# Side-chain swaps in a minibinder against an Amphritea balenae competence-specific regulator

Target, the regulator or one domain of it: MAALPGLGPKSAQWLAQVGIITEQQLRKLGPVRAFLLLERGCSVKPSLNFLYAMVGALEERHWQDVALHDKARLLMELESYREMDQFFE

Starting binder, 91 residues: RSRRKELFRRMYKIFRKQRRRFEKNREENYIEAFLAQLRIFREFLERFAGGDEEARELERFMERAKNVENPEEILRALRELLELLKRLIKQ

The site is a helical stretch of the target from Ala72 to Phe88. Nonpolar and aromatic side chains (Met76, Tyr81, Met84, Phe87, Phe88) lie among acidic ones (Glu77, Glu79, Glu83, Asp85), and the binder meets them with its first two helices. All structures here are computed, and every verdict on binding comes from a prediction about the interface, not from measurement.

## 1. K17E and F44I

Binder Lys17, in helix 1, forms a salt bridge with target Glu79, while Phe44, in helix 2, rests against target Tyr81, Met84 and Phe88. The variant ranks worse and is dropped. Glu17 makes no lasting contact, and Ile44 loses Tyr81. Either the charge reversal or the missing ring could be responsible.

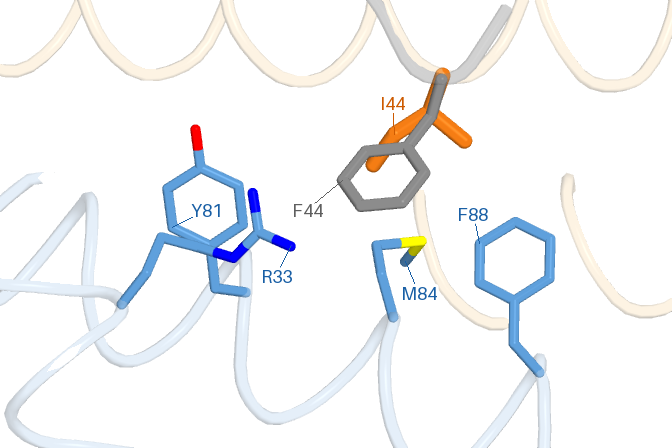
F44I beside target Arg33, Tyr81, Met84 and Phe88, with the old side chain gray, the new one orange and target residues blue. The close-ups each come from a single predicted structure, whose polar contacts are dashed; some don't hold up in repeat predictions, and the text doesn't count them.

## 2. I40V and F48I

In binder helix 2, Ile40 lies against target Glu77, Ser80 and Tyr81, and Phe48 against target Phe87 and Phe88. The ranking is essentially unchanged, so the starting binder remains the working design. Val40 retains all three partners, and Ile48 keeps Phe88. Smaller nonpolar side chains appear adequate here.

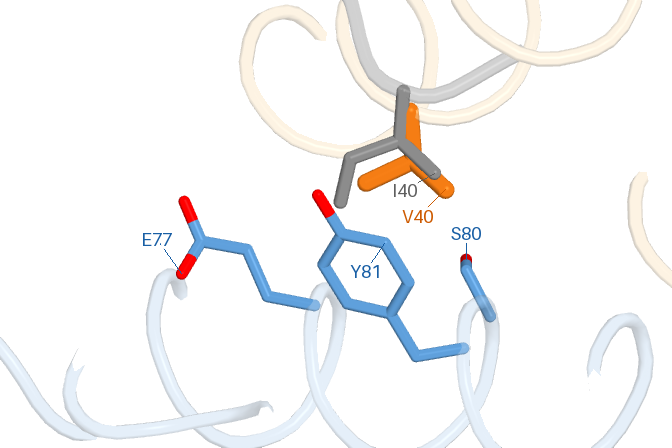
I40V with target Glu77, Ser80 and Tyr81.

## 3. L7I and E32D

Binder Leu7, in helix 1, touches target Met84 and Phe87, and Glu32, in helix 2, sits near the like charge of target Asp70. The variant ranks about level and is not kept. Ile7 holds only Phe87, and Asp32 grazes target Arg73. Both swaps preserve chemical character, which may explain the tolerance.

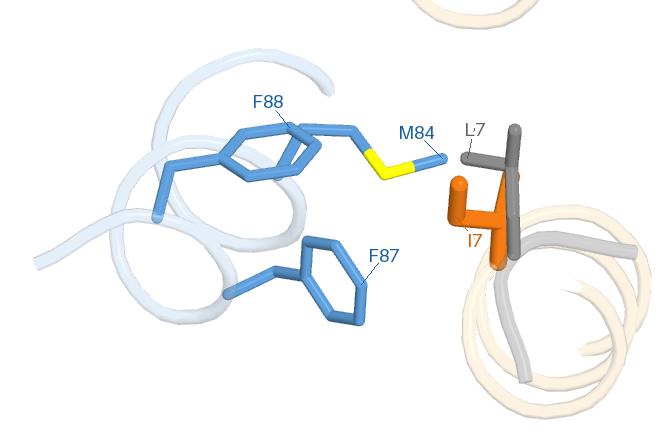
L7I with target Met84, Phe87 and Phe88.

## 4. E27F and F41I

Binder Glu27, in a loop, only brushes target Ala72, whereas Phe41, in helix 2, covers target Ser80 and Met84. Predicted binding stays much the same, and neither swap is adopted. Phe27 finds no stable partner. Ile41 keeps Met84, which binder Ile14 now also reaches, possibly making up for the lost ring.

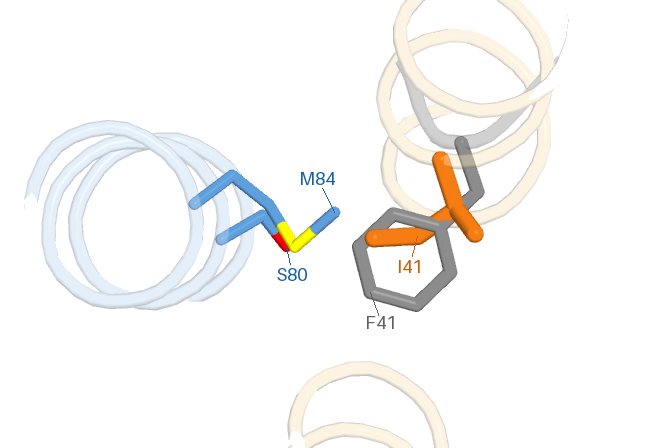
F41I with target Ser80 and Met84.

## 5. N29K and I40K

Binder Asn29, in the loop, hydrogen-bonds to the backbone of target His69, and Ile40 sits over target Glu77, Ser80 and Tyr81. This variant underperforms in silico and is discarded. Lys29 loses its hold on the target. Lys40 leaves Glu77 and Ser80, instead hydrogen-bonding to Tyr81 and touching target Phe88. A long, charged side chain may fit this spot poorly, although the loop swap could contribute.

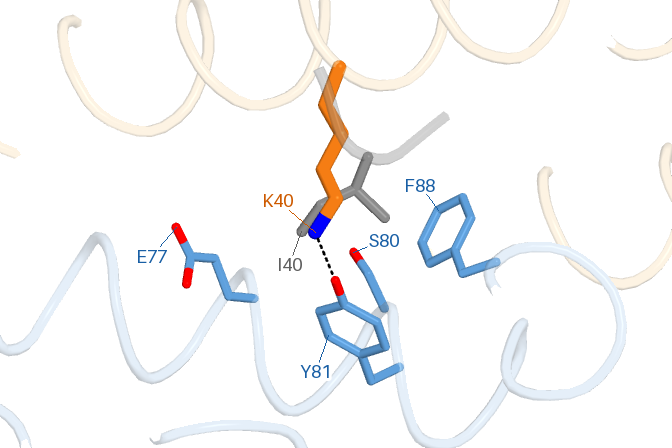
I40K with target Glu77, Ser80, Tyr81 and Phe88.

## 6. A33P and F44Y

Binder Ala33, early in helix 2, touches target Arg73, and Phe44 meets target Tyr81, Met84 and Phe88. The modelled interface improves, and this variant becomes the working design.

Pro33 spreads across target Ala72, Arg73 and Met76. Tyr44 keeps the ring's three partners and adds hydrogen bonds to target Arg33 and Asp85. Proline is often tolerated near the start of a helix, and tyrosine suits a nonpolar patch with a polar rim, so either swap may help.

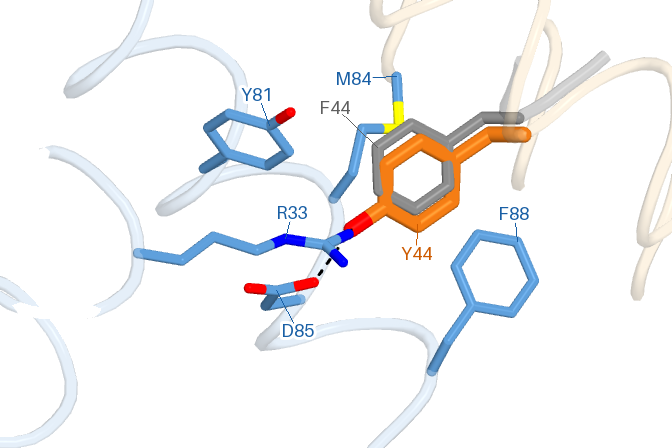
F44Y with target Arg33, Tyr81, Met84, Asp85 and Phe88.

## 7. I14R

Binder Ile14, in helix 1, lies against two target acids, Glu79 and Glu83. The variant is a better predicted binder, and the swap is carried forward. Arg14 keeps both contacts and forms a salt bridge with Glu79, while binder Lys17 gives up its own. Arginine probably suits this acidic surface because it supplies both a long stem for packing and a complementary charge.

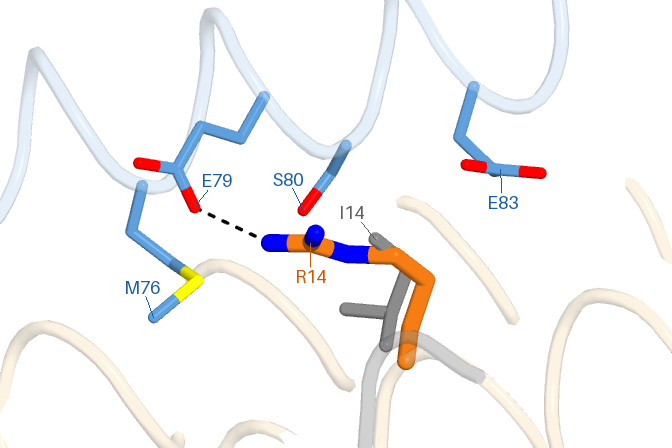
I14R with target Met76, Glu79, Ser80 and Glu83.

## 8. Q37E and I40V

In binder helix 2, Gln37 touches target Met76, and Ile40 contacts target Glu77, Ser80 and Tyr81. The result is a large predicted loss, and the working design stands. Val40 keeps its partners, and Glu37 even adds a hydrogen bond to Ser80. Since valine was tolerated in variant 2, the likelier cause is the new negative charge near the target's acids, though Q37E is not tested alone.

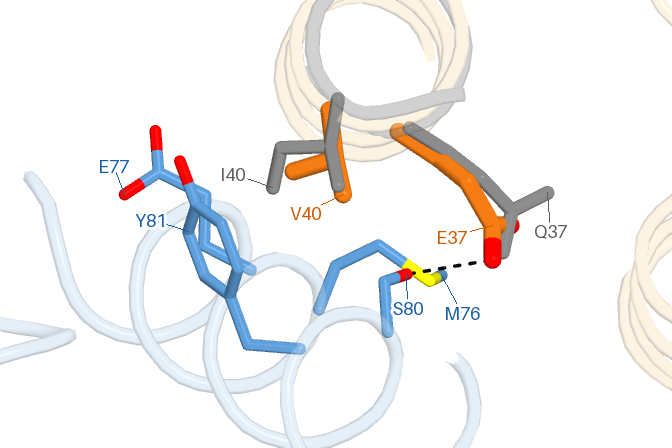
I40V and Q37E with target Met76, Glu77, Ser80 and Tyr81.

## 9. K13R and A36Q

Binder Lys13, in helix 1, forms a salt bridge with target Glu83, and Ala36, in helix 2, sits against target Glu77. The variant ranks far worse and is set aside. The complex cannot be modelled reliably, so there are no new contacts to interpret. Because K13R preserves charge, crowding by the larger Gln36 is a plausible but unconfirmed explanation.

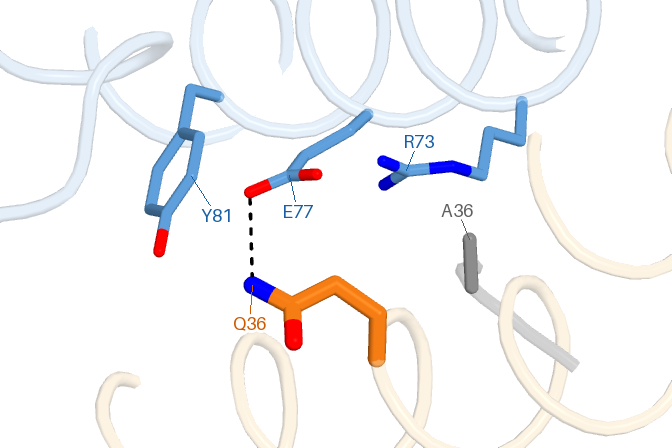
A36Q with target Arg73, Glu77 and Tyr81.

## 10. F48Y

In the working design, binder Phe48 no longer touches the target consistently. The swap leaves the ranking about where it was and is not retained. Tyr48 reaches target Phe87 and Phe88, but these contacts bring no evident benefit, perhaps because the position is peripheral.

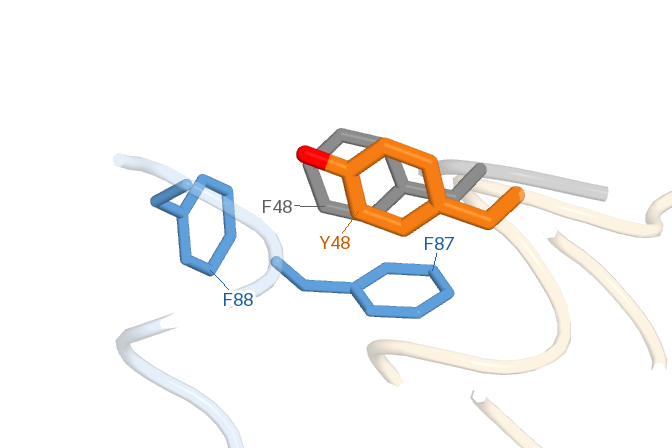
F48Y with target Phe87 and Phe88.

## 11. P33T and R39I

In binder helix 2, Pro33 now rests on target Ala72 and Met76, and Arg39 forms a salt bridge with target Glu77. The modelled interface deteriorates sharply, and both swaps are rejected. Thr33 trades Ala72 for target Arg73, and Ile39 makes no persistent contact. Losing the charge pair, the proline's fit or both could account for the drop.

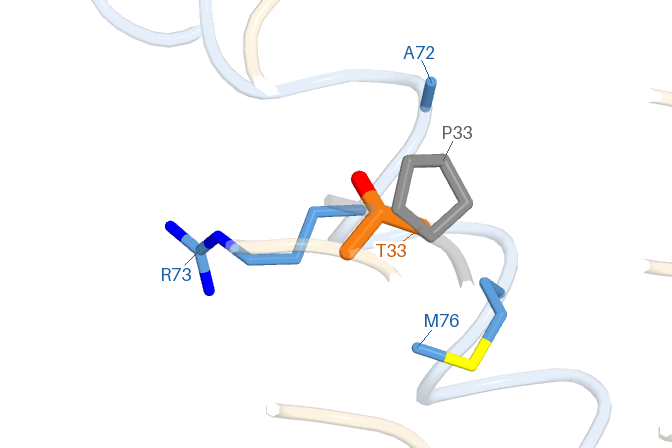
P33T with target Ala72, Arg73 and Met76.

## 12. L7K and R10K

In binder helix 1, Leu7 touches target Met84. Binder Arg10 lies across target Glu83, Met84 and Phe87, holding Glu83 by a salt bridge and a backbone hydrogen bond. The variant is a much poorer predicted binder and is dropped.

Lys7 shifts to target Phe87 and Phe88, Lys10 retains only Phe87, and binder Lys13 loses its bridge to Glu83. Lysine may be unable to replace arginine's broad, hydrogen-bonding head, and a charge at position 7 probably suits the nonpolar surroundings poorly.

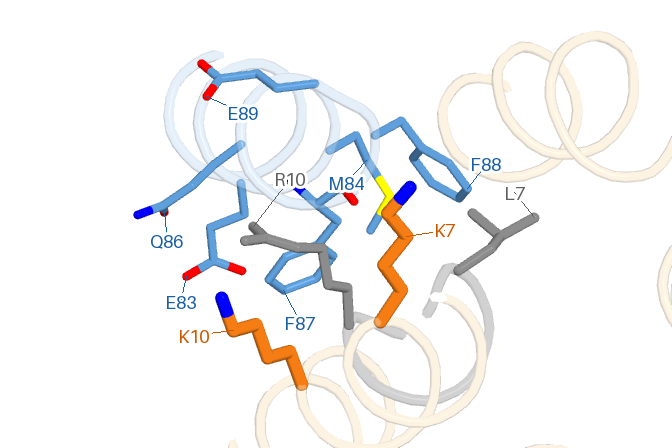
R10K and L7K with target Glu83, Met84, Gln86, Phe87 and Phe88.

## 13. I40T and F41Y

Binder Ile40 contacts target Glu77, Ser80 and Tyr81, and its neighbour Phe41 contacts target Ser80 and Met84. The variant underperforms heavily in silico, leaving the working design in place. Thr40 loses Glu77, Tyr41 keeps both partners, and binder Arg10 and Lys13 lose some target contacts. Each swap brings a hydroxyl into the middle of the interface without a hydrogen bond to the target, which may be costly.

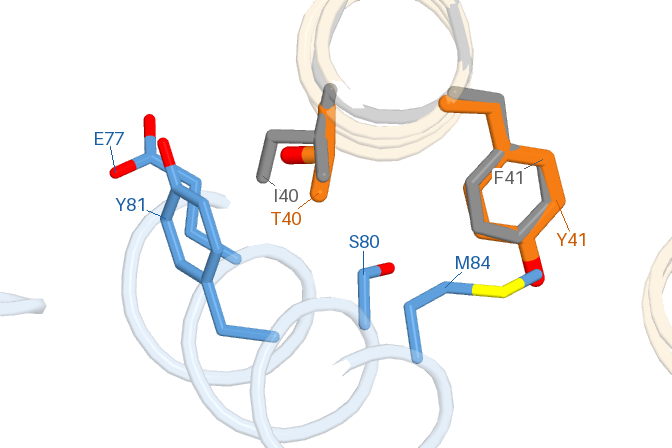
I40T and F41Y with target Glu77, Ser80, Tyr81 and Met84.

## 14. L7Y and M11Q

Binder Leu7 and Met11, a turn apart in helix 1, both touch target Met84. A large predicted loss follows, and the variant is discarded. Tyr7 spans target Glu83, Met84 and Phe87, while Gln11 leaves Met84 to hydrogen-bond with Glu83. Added bulk and polarity may disturb the nonpolar packing around Met84.

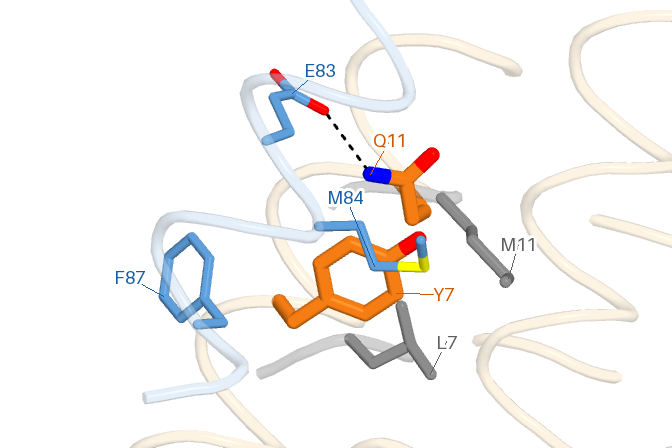
L7Y and M11Q with target Glu83, Met84 and Phe87, the old binder overlaid on the new pose.

## 15. E6Q and F48A

Binder Glu6, in helix 1, touches target Phe87, and Phe48 has no consistent partner. The ranking holds roughly steady, and the swaps are not kept. Gln6 preserves the Phe87 contact, and Ala48 touches target Phe88. Neither the charge at position 6 nor the ring at 48 seems essential.

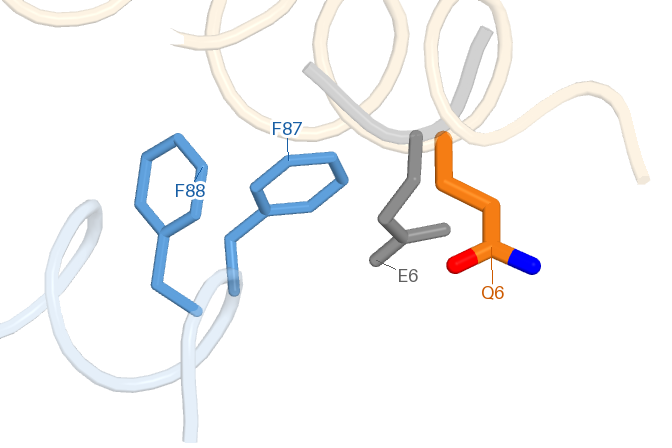
E6Q with target Phe87 and Phe88.

## 16. R3M and A49F

Binder Arg3, early in helix 1, makes only glancing contact with target Phe87, and Ala49, in helix 2, has no regular partner. This variant outperforms the working design in silico and replaces it.

Met3 lies against target Phe87 and Phe88, and Phe49 also meets Phe88. Binder Arg10 loses its backbone hydrogen bond and its Met84 contact, and Lys13 loses its salt bridge. Better nonpolar cover of the two target rings probably outweighs these losses, though the swaps' shares cannot be separated.

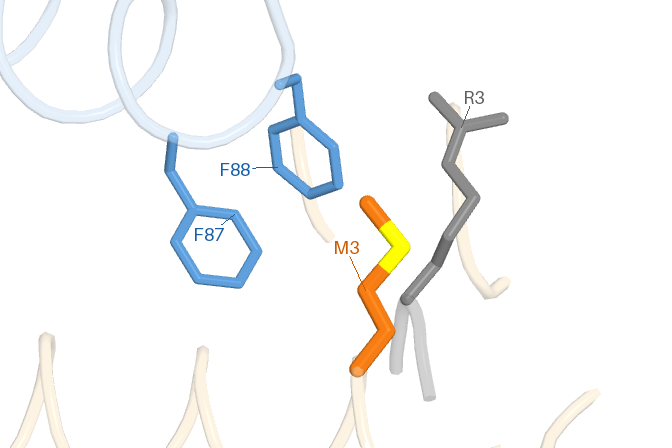
R3M with target Phe87 and Phe88.

## The final design

Variant 16 is the best overall, carrying R3M, I14R, A33P, F44Y and A49F. It ranks far better than the starting binder, and its interface is predicted with confidence.

Final binder: RSMRKELFRRMYKRFRKQRRRFEKNREENYIEPFLAQLRIFREYLERFFGGDEEARELERFMERAKNVENPEEILRALRELLELLKRLIKQ

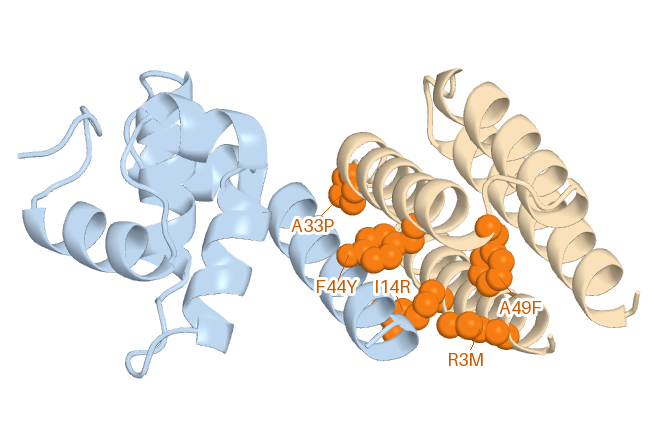
The final complex, with the target pale blue, the binder pale orange and side chains that differ from the start shown as orange spheres.

## What the target wants from a binder

The predictions favor nonpolar cover for target Met84, Phe87 and Phe88, supplied by binder Met3, Leu7, Phe41 and Phe49. Binder Tyr44 joins this patch and hydrogen-bonds to target Asp85. Compact nonpolar residues appear to suit binder position 40, over target Ser80 and Tyr81, and position 33, where proline meets target Ala72 and Met76. Position 48 accepts varied side chains.

Along the acidic flanks, the models favor arginine at binder positions 10, 14 and 39, paired with target Glu83, Glu79 and Glu77, respectively. Of the retained swaps, only I14R is shown to help on its own.

The predicted losses all come from paired swaps, so the cautions are less certain. They argue against polar or charged residues at binder positions 7, 11, 40 and 41, acids at 17 and 37, extra bulk at 36, and removal of the arginines at 10 and 39 or the ring at 44.